# Binding a thioredoxin-like protein from Arcicella

A lone tryptophan sits in a loop just ahead of the two cysteines of the target, a thioredoxin-like protein from Arcicella. It forms part of the site for a 63-residue minibinder. All structures and binding changes here come from computation, not measurement.

Target sequence: MIKQFIIIFLLTSSLKGYAQDIVSASFFTGSYKDLLQEAKRLKKPIILDFSASWCSPCIKMDKETYSDELIASIISLKYFAYKVDVEELEGMEIADKYKVAQFPTTLFLDYNGKTVGRLKGFYPPEYFIKILEMNPSKRKGIFRKEENLDALITSL

Starting binder: MLSDEERLERARQLAAEDAPDPESLKVLMPGTFSGIDKSGRRYLNYFFEDKDDNLYLVTLSVQ

Computed backbone of the complex, before any changes:
């Protein structure tokens, strides 16, 4: 009887552990300093999600892209993900550190906190998945250009 | 006031500047309100792909 209860308890604890790990690994709940320490300890890369409540593309990113089950699964398994709220003092300081001025921004860091990728703006789930699953050799084939239309319209 | 079509064509021209094969560029995402900053400047993202699966992101912005 006692052996039977111990075995069942251990099995149910293991199942609960799996479920908790999946849910808790979605977004890190602690300070930025604790995030960096845990990432370095486990040699796990980081995703920073810079957002603000006045940013409607940020809300769209949360609802459509970060809530996609496949994306959430990939992120939870491979990364420490952290939400940077730029309306809070710590979030503003982190945004200043990484020179993030457009929202949303998704920043990819290695486990030492070094920037290895930056995505500006809303990405639909189907394109965000391409970035997450991109072969490292093909990542160098991402070309980026920006243009301020105010200057173009003025010059015409 | 550029039209949607004029903005897409401008974005294609910008992507073509980096493309080894500009004639193969295909639009994946037409301009979508994708970002904003604290000054209220709006950002539109355009995605293109060439025949070799290279990705081209062009961001146009307007106050």

Each round alters the parent sequence, meaning the best design so far.

## Strands 2 and 3 and their surroundings

Is the variant with P20→E and Y43→L a poorer binder than the starting design?

No, it is predicted to bind better, and it becomes the parent sequence. Binder loop position 20 makes no lasting target contact in either form, while position 43 on strand 3 rests against target Q102 in both. Binder K38 leaves target W54 for a salt bridge with target D96 and a backbone hydrogen bond with A101. Neither substitution can be credited alone.

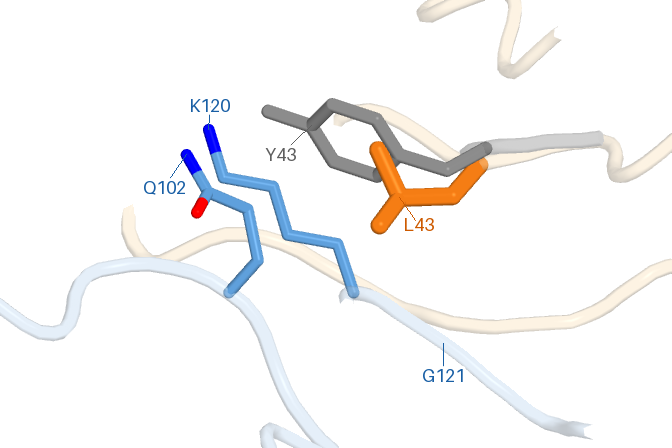
Y43→L, with the old side chain gray, the new one orange and target Q102, K120 and G121 blue. In every panel, a dashed line is a polar contact in that particular model; the discussion ignores those that don't recur across predictions.

Is F33→E with R41→V affinity-enhancing, affinity-reducing or neutral?

The pair is predicted to reduce affinity sharply. The binder's strand 2 loses its ring contact with target P57, and strand 3 loses a hydrogen bond to target N148. Neither replacement finds a steady partner, so either loss could matter.

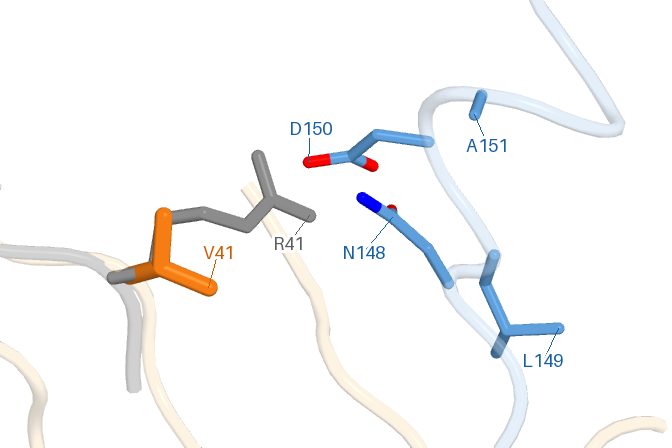
R41→V beside target N148, L149 and D150.

Say we engineer N45→Q into the binder: gain, loss or no real change?

A loss is predicted. On strand 3, asparagine hydrogen-bonds to the backbone of target K120 and F122. Glutamine keeps the K120 bond but trades F122 for target Y123, suggesting that the shorter amide fits this backbone better.

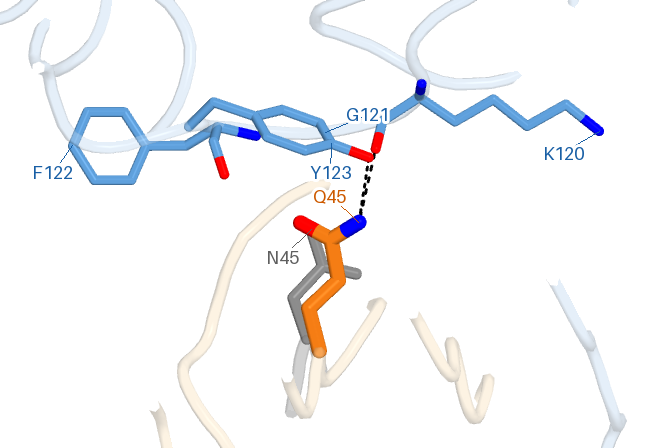
N45→Q beside target K120, F122 and Y123.

What's the binding verdict on L28→V with F33→P?

Unfavorable, with weaker predicted binding. Binder position 28 on strand 1 still touches target Y127, but proline at 33 gives up target P57. Proline also suits strands poorly, though its effect cannot be separated from valine's.

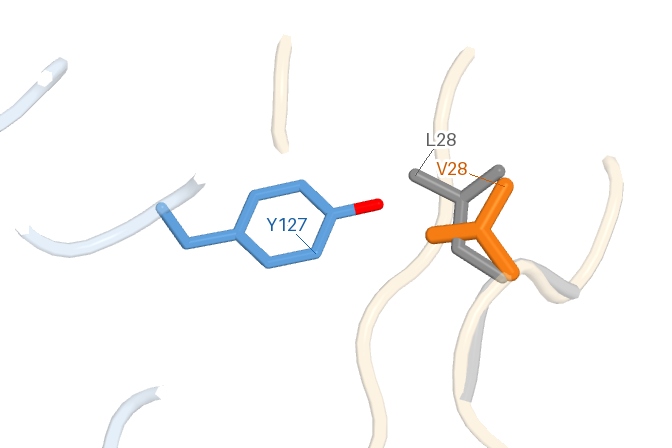
L28→V beside target Y127.

Is the N45→M variant a poorer binder than the parent sequence?

Yes, it is predicted to be much poorer. Methionine lies against target G121 and Y123 but cannot donate asparagine's hydrogen bonds to the target backbone. Nonpolar contact seems an inadequate replacement.

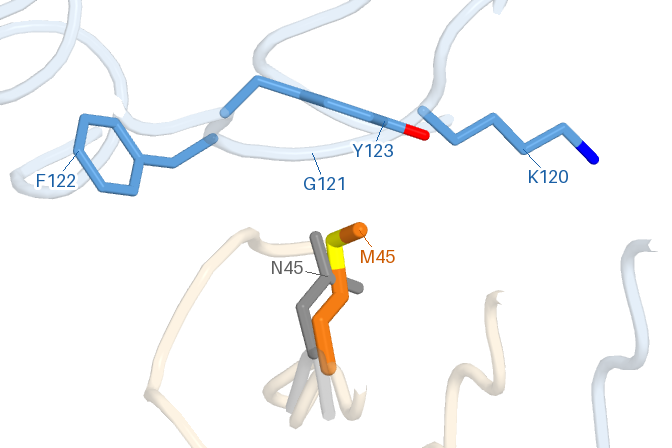
N45→M beside target K120, G121, F122 and Y123.

How would you categorise the effect of G35→A on affinity?

It is modelled as strongly affinity-reducing. This strand 2 glycine only grazes target P57, F103 and P104, and alanine adds a light touch on G121. Some contacts form elsewhere, but binder N45 loses its bond to target F122. Even a methyl group may disturb the close fit here.

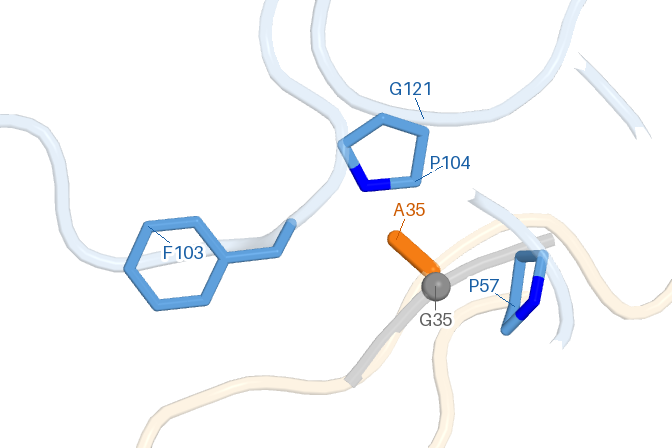
G35→A beside target P57, F103, P104 and G121.

## Helix 1 and the sheet

Suppose we introduce D18→E and F33→V: does binding rise, fall or hold?

Predicted binding falls steeply. On the binder's helix 1, glutamate preserves the contact with target F143 and the salt bridge with K145. Valine at 33 hardly reaches target P57, which makes the missing ring a plausible but unproven cause.

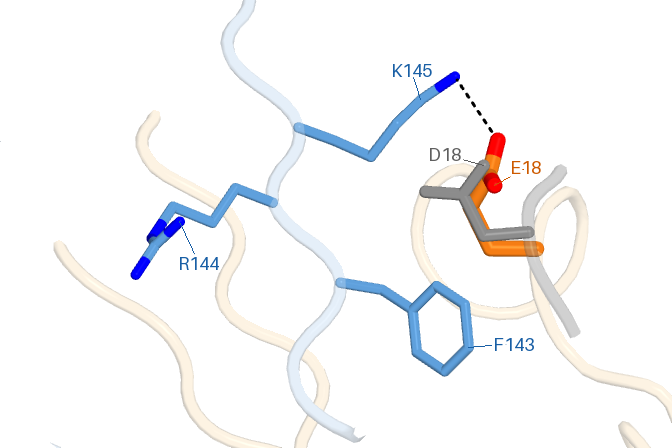
D18→E beside target F143, R144 and K145.

What's the verdict on F47→M?

Favorable: predicted binding strengthens, and this becomes the parent sequence. On strand 3, methionine keeps target Y123 and Y127 while exchanging P124 for I131. Binder L28 also gains a backbone hydrogen bond to target Y127. A flexible nonpolar chain may settle against this target helix more easily than a rigid ring.

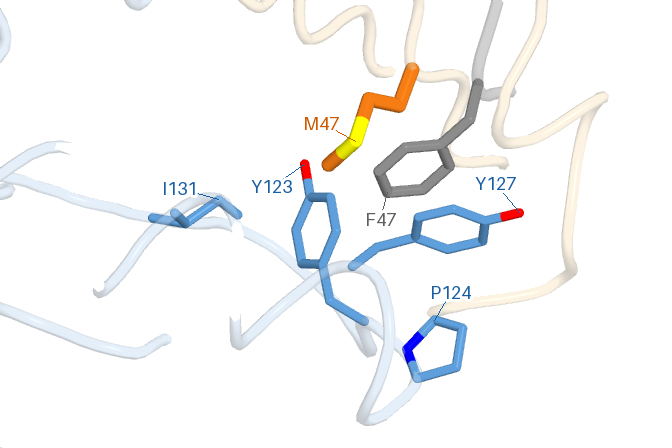
F47→M beside target Y123, P124, Y127 and I131.

Does combining S34→G with G35→M make a poorer binder?

Yes, a far poorer one in the prediction. Binder position 34 keeps its backbone pairing with target F122 but loses serine's additional hydrogen bond and packing. Methionine at 35 reaches target Q102, F103, K120 and G121, yet binder N45 again loses its bond to target F122. Crowding, the missing serine or both could be responsible.

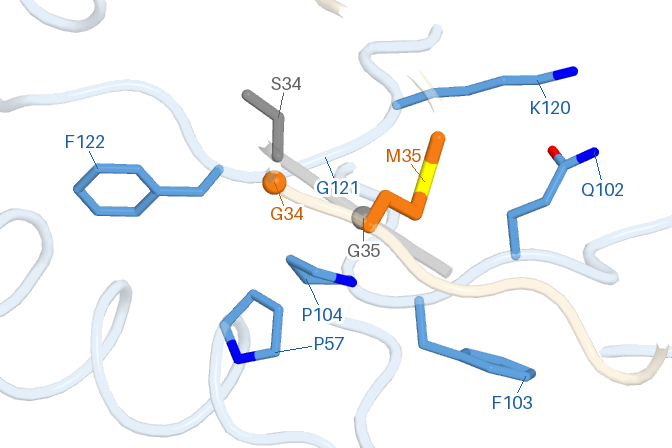
S34→G and G35→M beside target Q102, F103, K120, G121 and F122.

Does D18→S enhance affinity, reduce it or leave it alone?

Computed affinity is about the same, and the parent sequence stays. Serine still touches target F143 but gives up the salt bridge with K145, suggesting that this charge pair adds little.

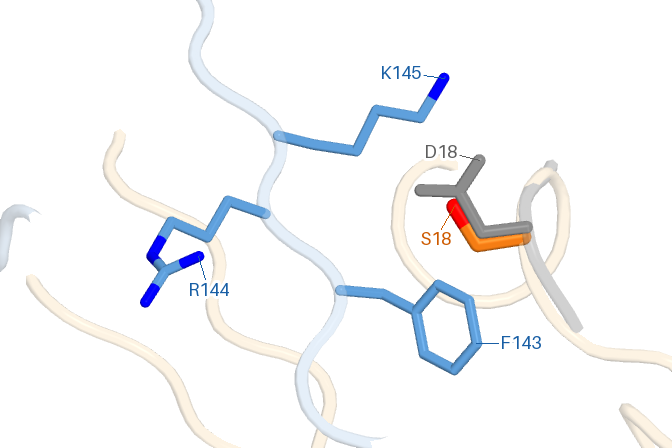
D18→S beside target F143, R144 and K145.

Say we build in M29→W and L60→M: gain, loss or no real change?

The modelled result is a loss. On strand 1, tryptophan keeps target P124 and Y127 but loses Y123. On strand 4, methionine keeps target L149 but loses E147. Either may fit its patch less closely.

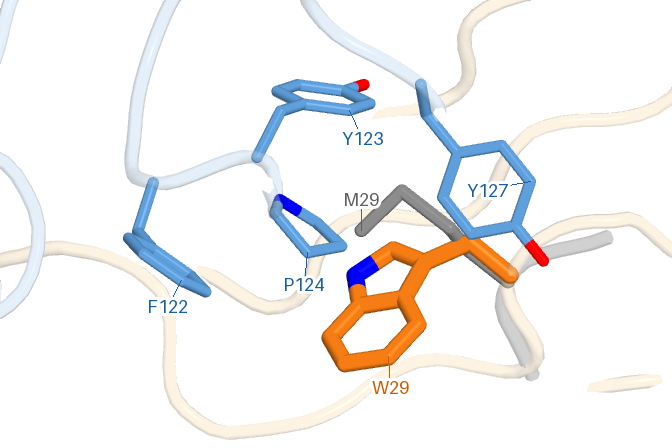
M29→W beside target Y123, P124 and Y127.

How does binding fare with I36→T and N45→Y?

It is predicted to be much weaker. Threonine on strand 2 loses both the packing against target W54 and the backbone pairing with F103. Tyrosine at 45 abandons the bonds to the target backbone and meets target P124 and Y127. The binder shifts, and its L28 leaves target Y127 and K130, so the disruption extends beyond either position.

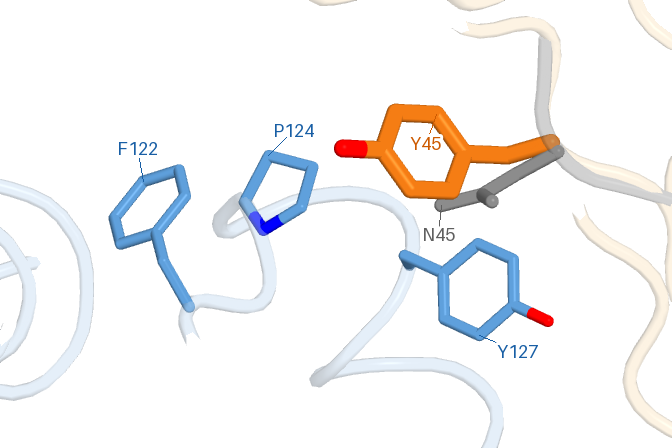
N45→Y beside target F122, P124 and Y127, with the old binder laid onto the new pose.

## Strands 2 to 4 and the target's C-terminal stretch

Is the D37→N variant a poorer binder than the parent sequence?

No, it is predicted to bind better and becomes the parent sequence. Both side chains touch target Q102 from strand 2, so the local contact does not explain why removing the charge helps. The pose changes, however: binder L2 moves from target L149 to E146, and binder R7 gains a salt bridge with that glutamate. Strand 4 now pairs with the target in a different register than at the start.

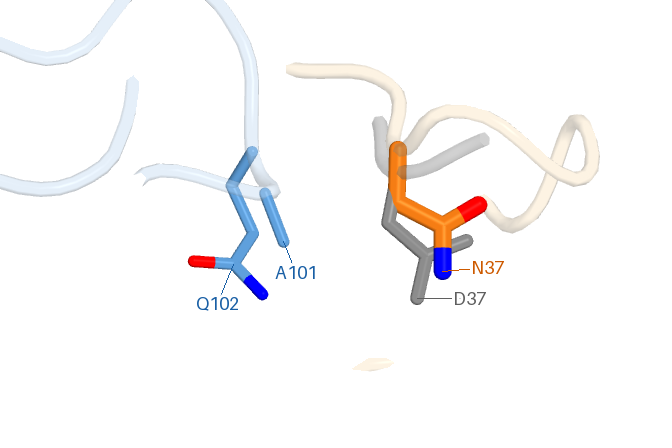
D37→N beside target A101 and Q102.

Would you class L57→A as affinity-enhancing, affinity-reducing or neutral?

It greatly reduces predicted affinity. This strand 4 leucine lies against target Y123 while its backbone pairs with target K140 and I142. Alanine only touches I142, and the binder moves. The larger side chain probably helps hold the paired strands in place.

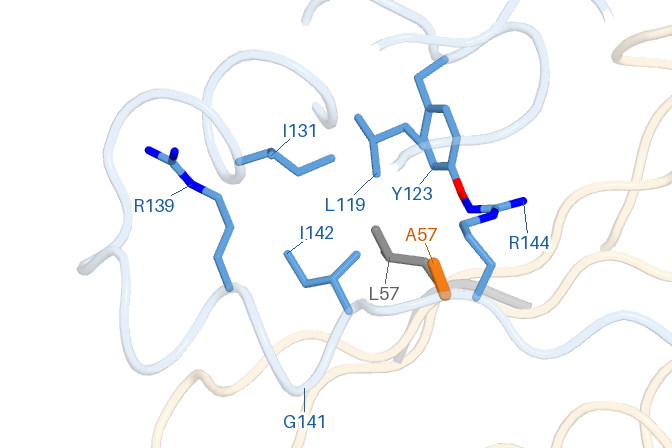
L57→A beside target L119, Y123, I131 and I142.

Suppose the binder carries A15→L and D18→E: is binding gained, lost or unchanged?

A large loss is computed. On helix 1, alanine brushes target I142, whereas leucine has no steady partner. Position 18 moves from target K140 to F143 and K145 as the pose shifts, and binder L2 and R7 lose target E146. The longer side chains may not suit the parent's arrangement.

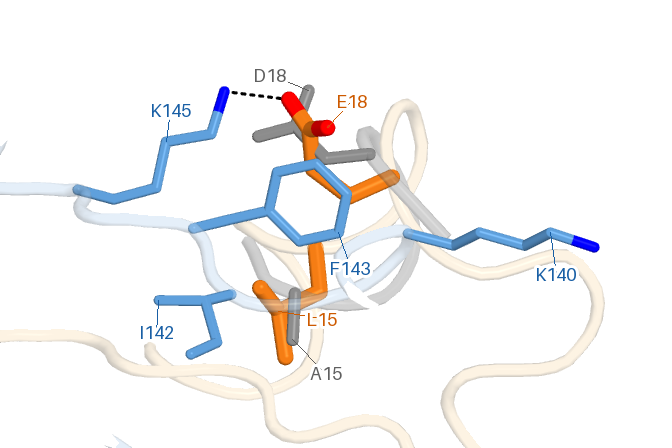
A15→L and D18→E beside target K140, I142, F143 and K145.

What's the binding verdict on R41→K?

Unfavorable, with far weaker predicted binding. Arginine on strand 3 forms a salt bridge with target E147, while lysine instead hydrogen-bonds to target N148. The binder shifts, and its L2 and R7 again lose target E146. Arginine's reach and forked tip apparently supply something that charge alone does not.

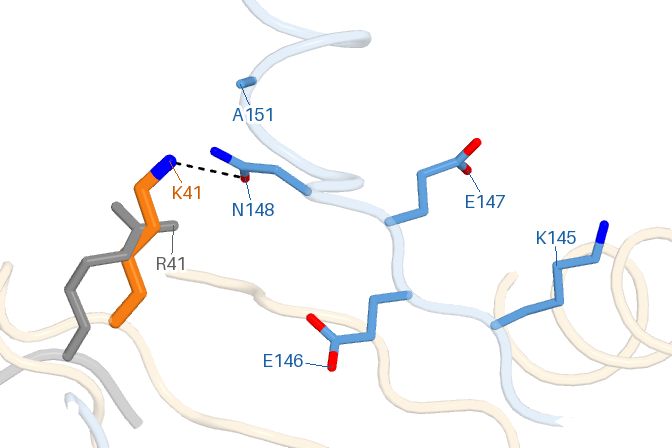
R41→K beside target E146, E147 and N148.

## The whole interface

The best design carries P20→E, D37→N, Y43→L and F47→M. It is predicted to bind far better than the start, and its interface is modelled with confidence.

Final binder: MLSDEERLERARQLAAEDAEDPESLKVLMPGTFSGINKSGRRLLNYMFEDKDDNLYLVTLSVQ

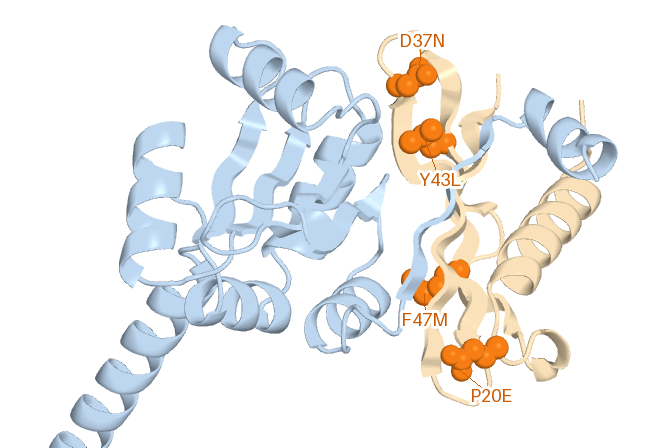
The final complex, with the target pale blue, the binder pale orange and side chains changed from the start as orange spheres.

The predictions favor a binder that pairs its backbone with the target's, using strand 2 at target F103 and F122 and strand 4 along target K138 to E146. Single substitutions support glycine at binder position 35, neutral asparagine at 37, a short hydrogen-bonding amide at 45, flexible methionine at 47, a full-sized leucine at 57 and arginine at 41.

Paired substitutions, which are less decisive, favor keeping binder F33 against target P57, binder S34 against target F122 and binder I36 against target W54. The charge at binder position 18 looks dispensable, at least in the earlier pose. The predictions argue against adding bulk at 35, lengthening 45 or trimming 57, and against assuming that lysine can stand in for arginine at 41.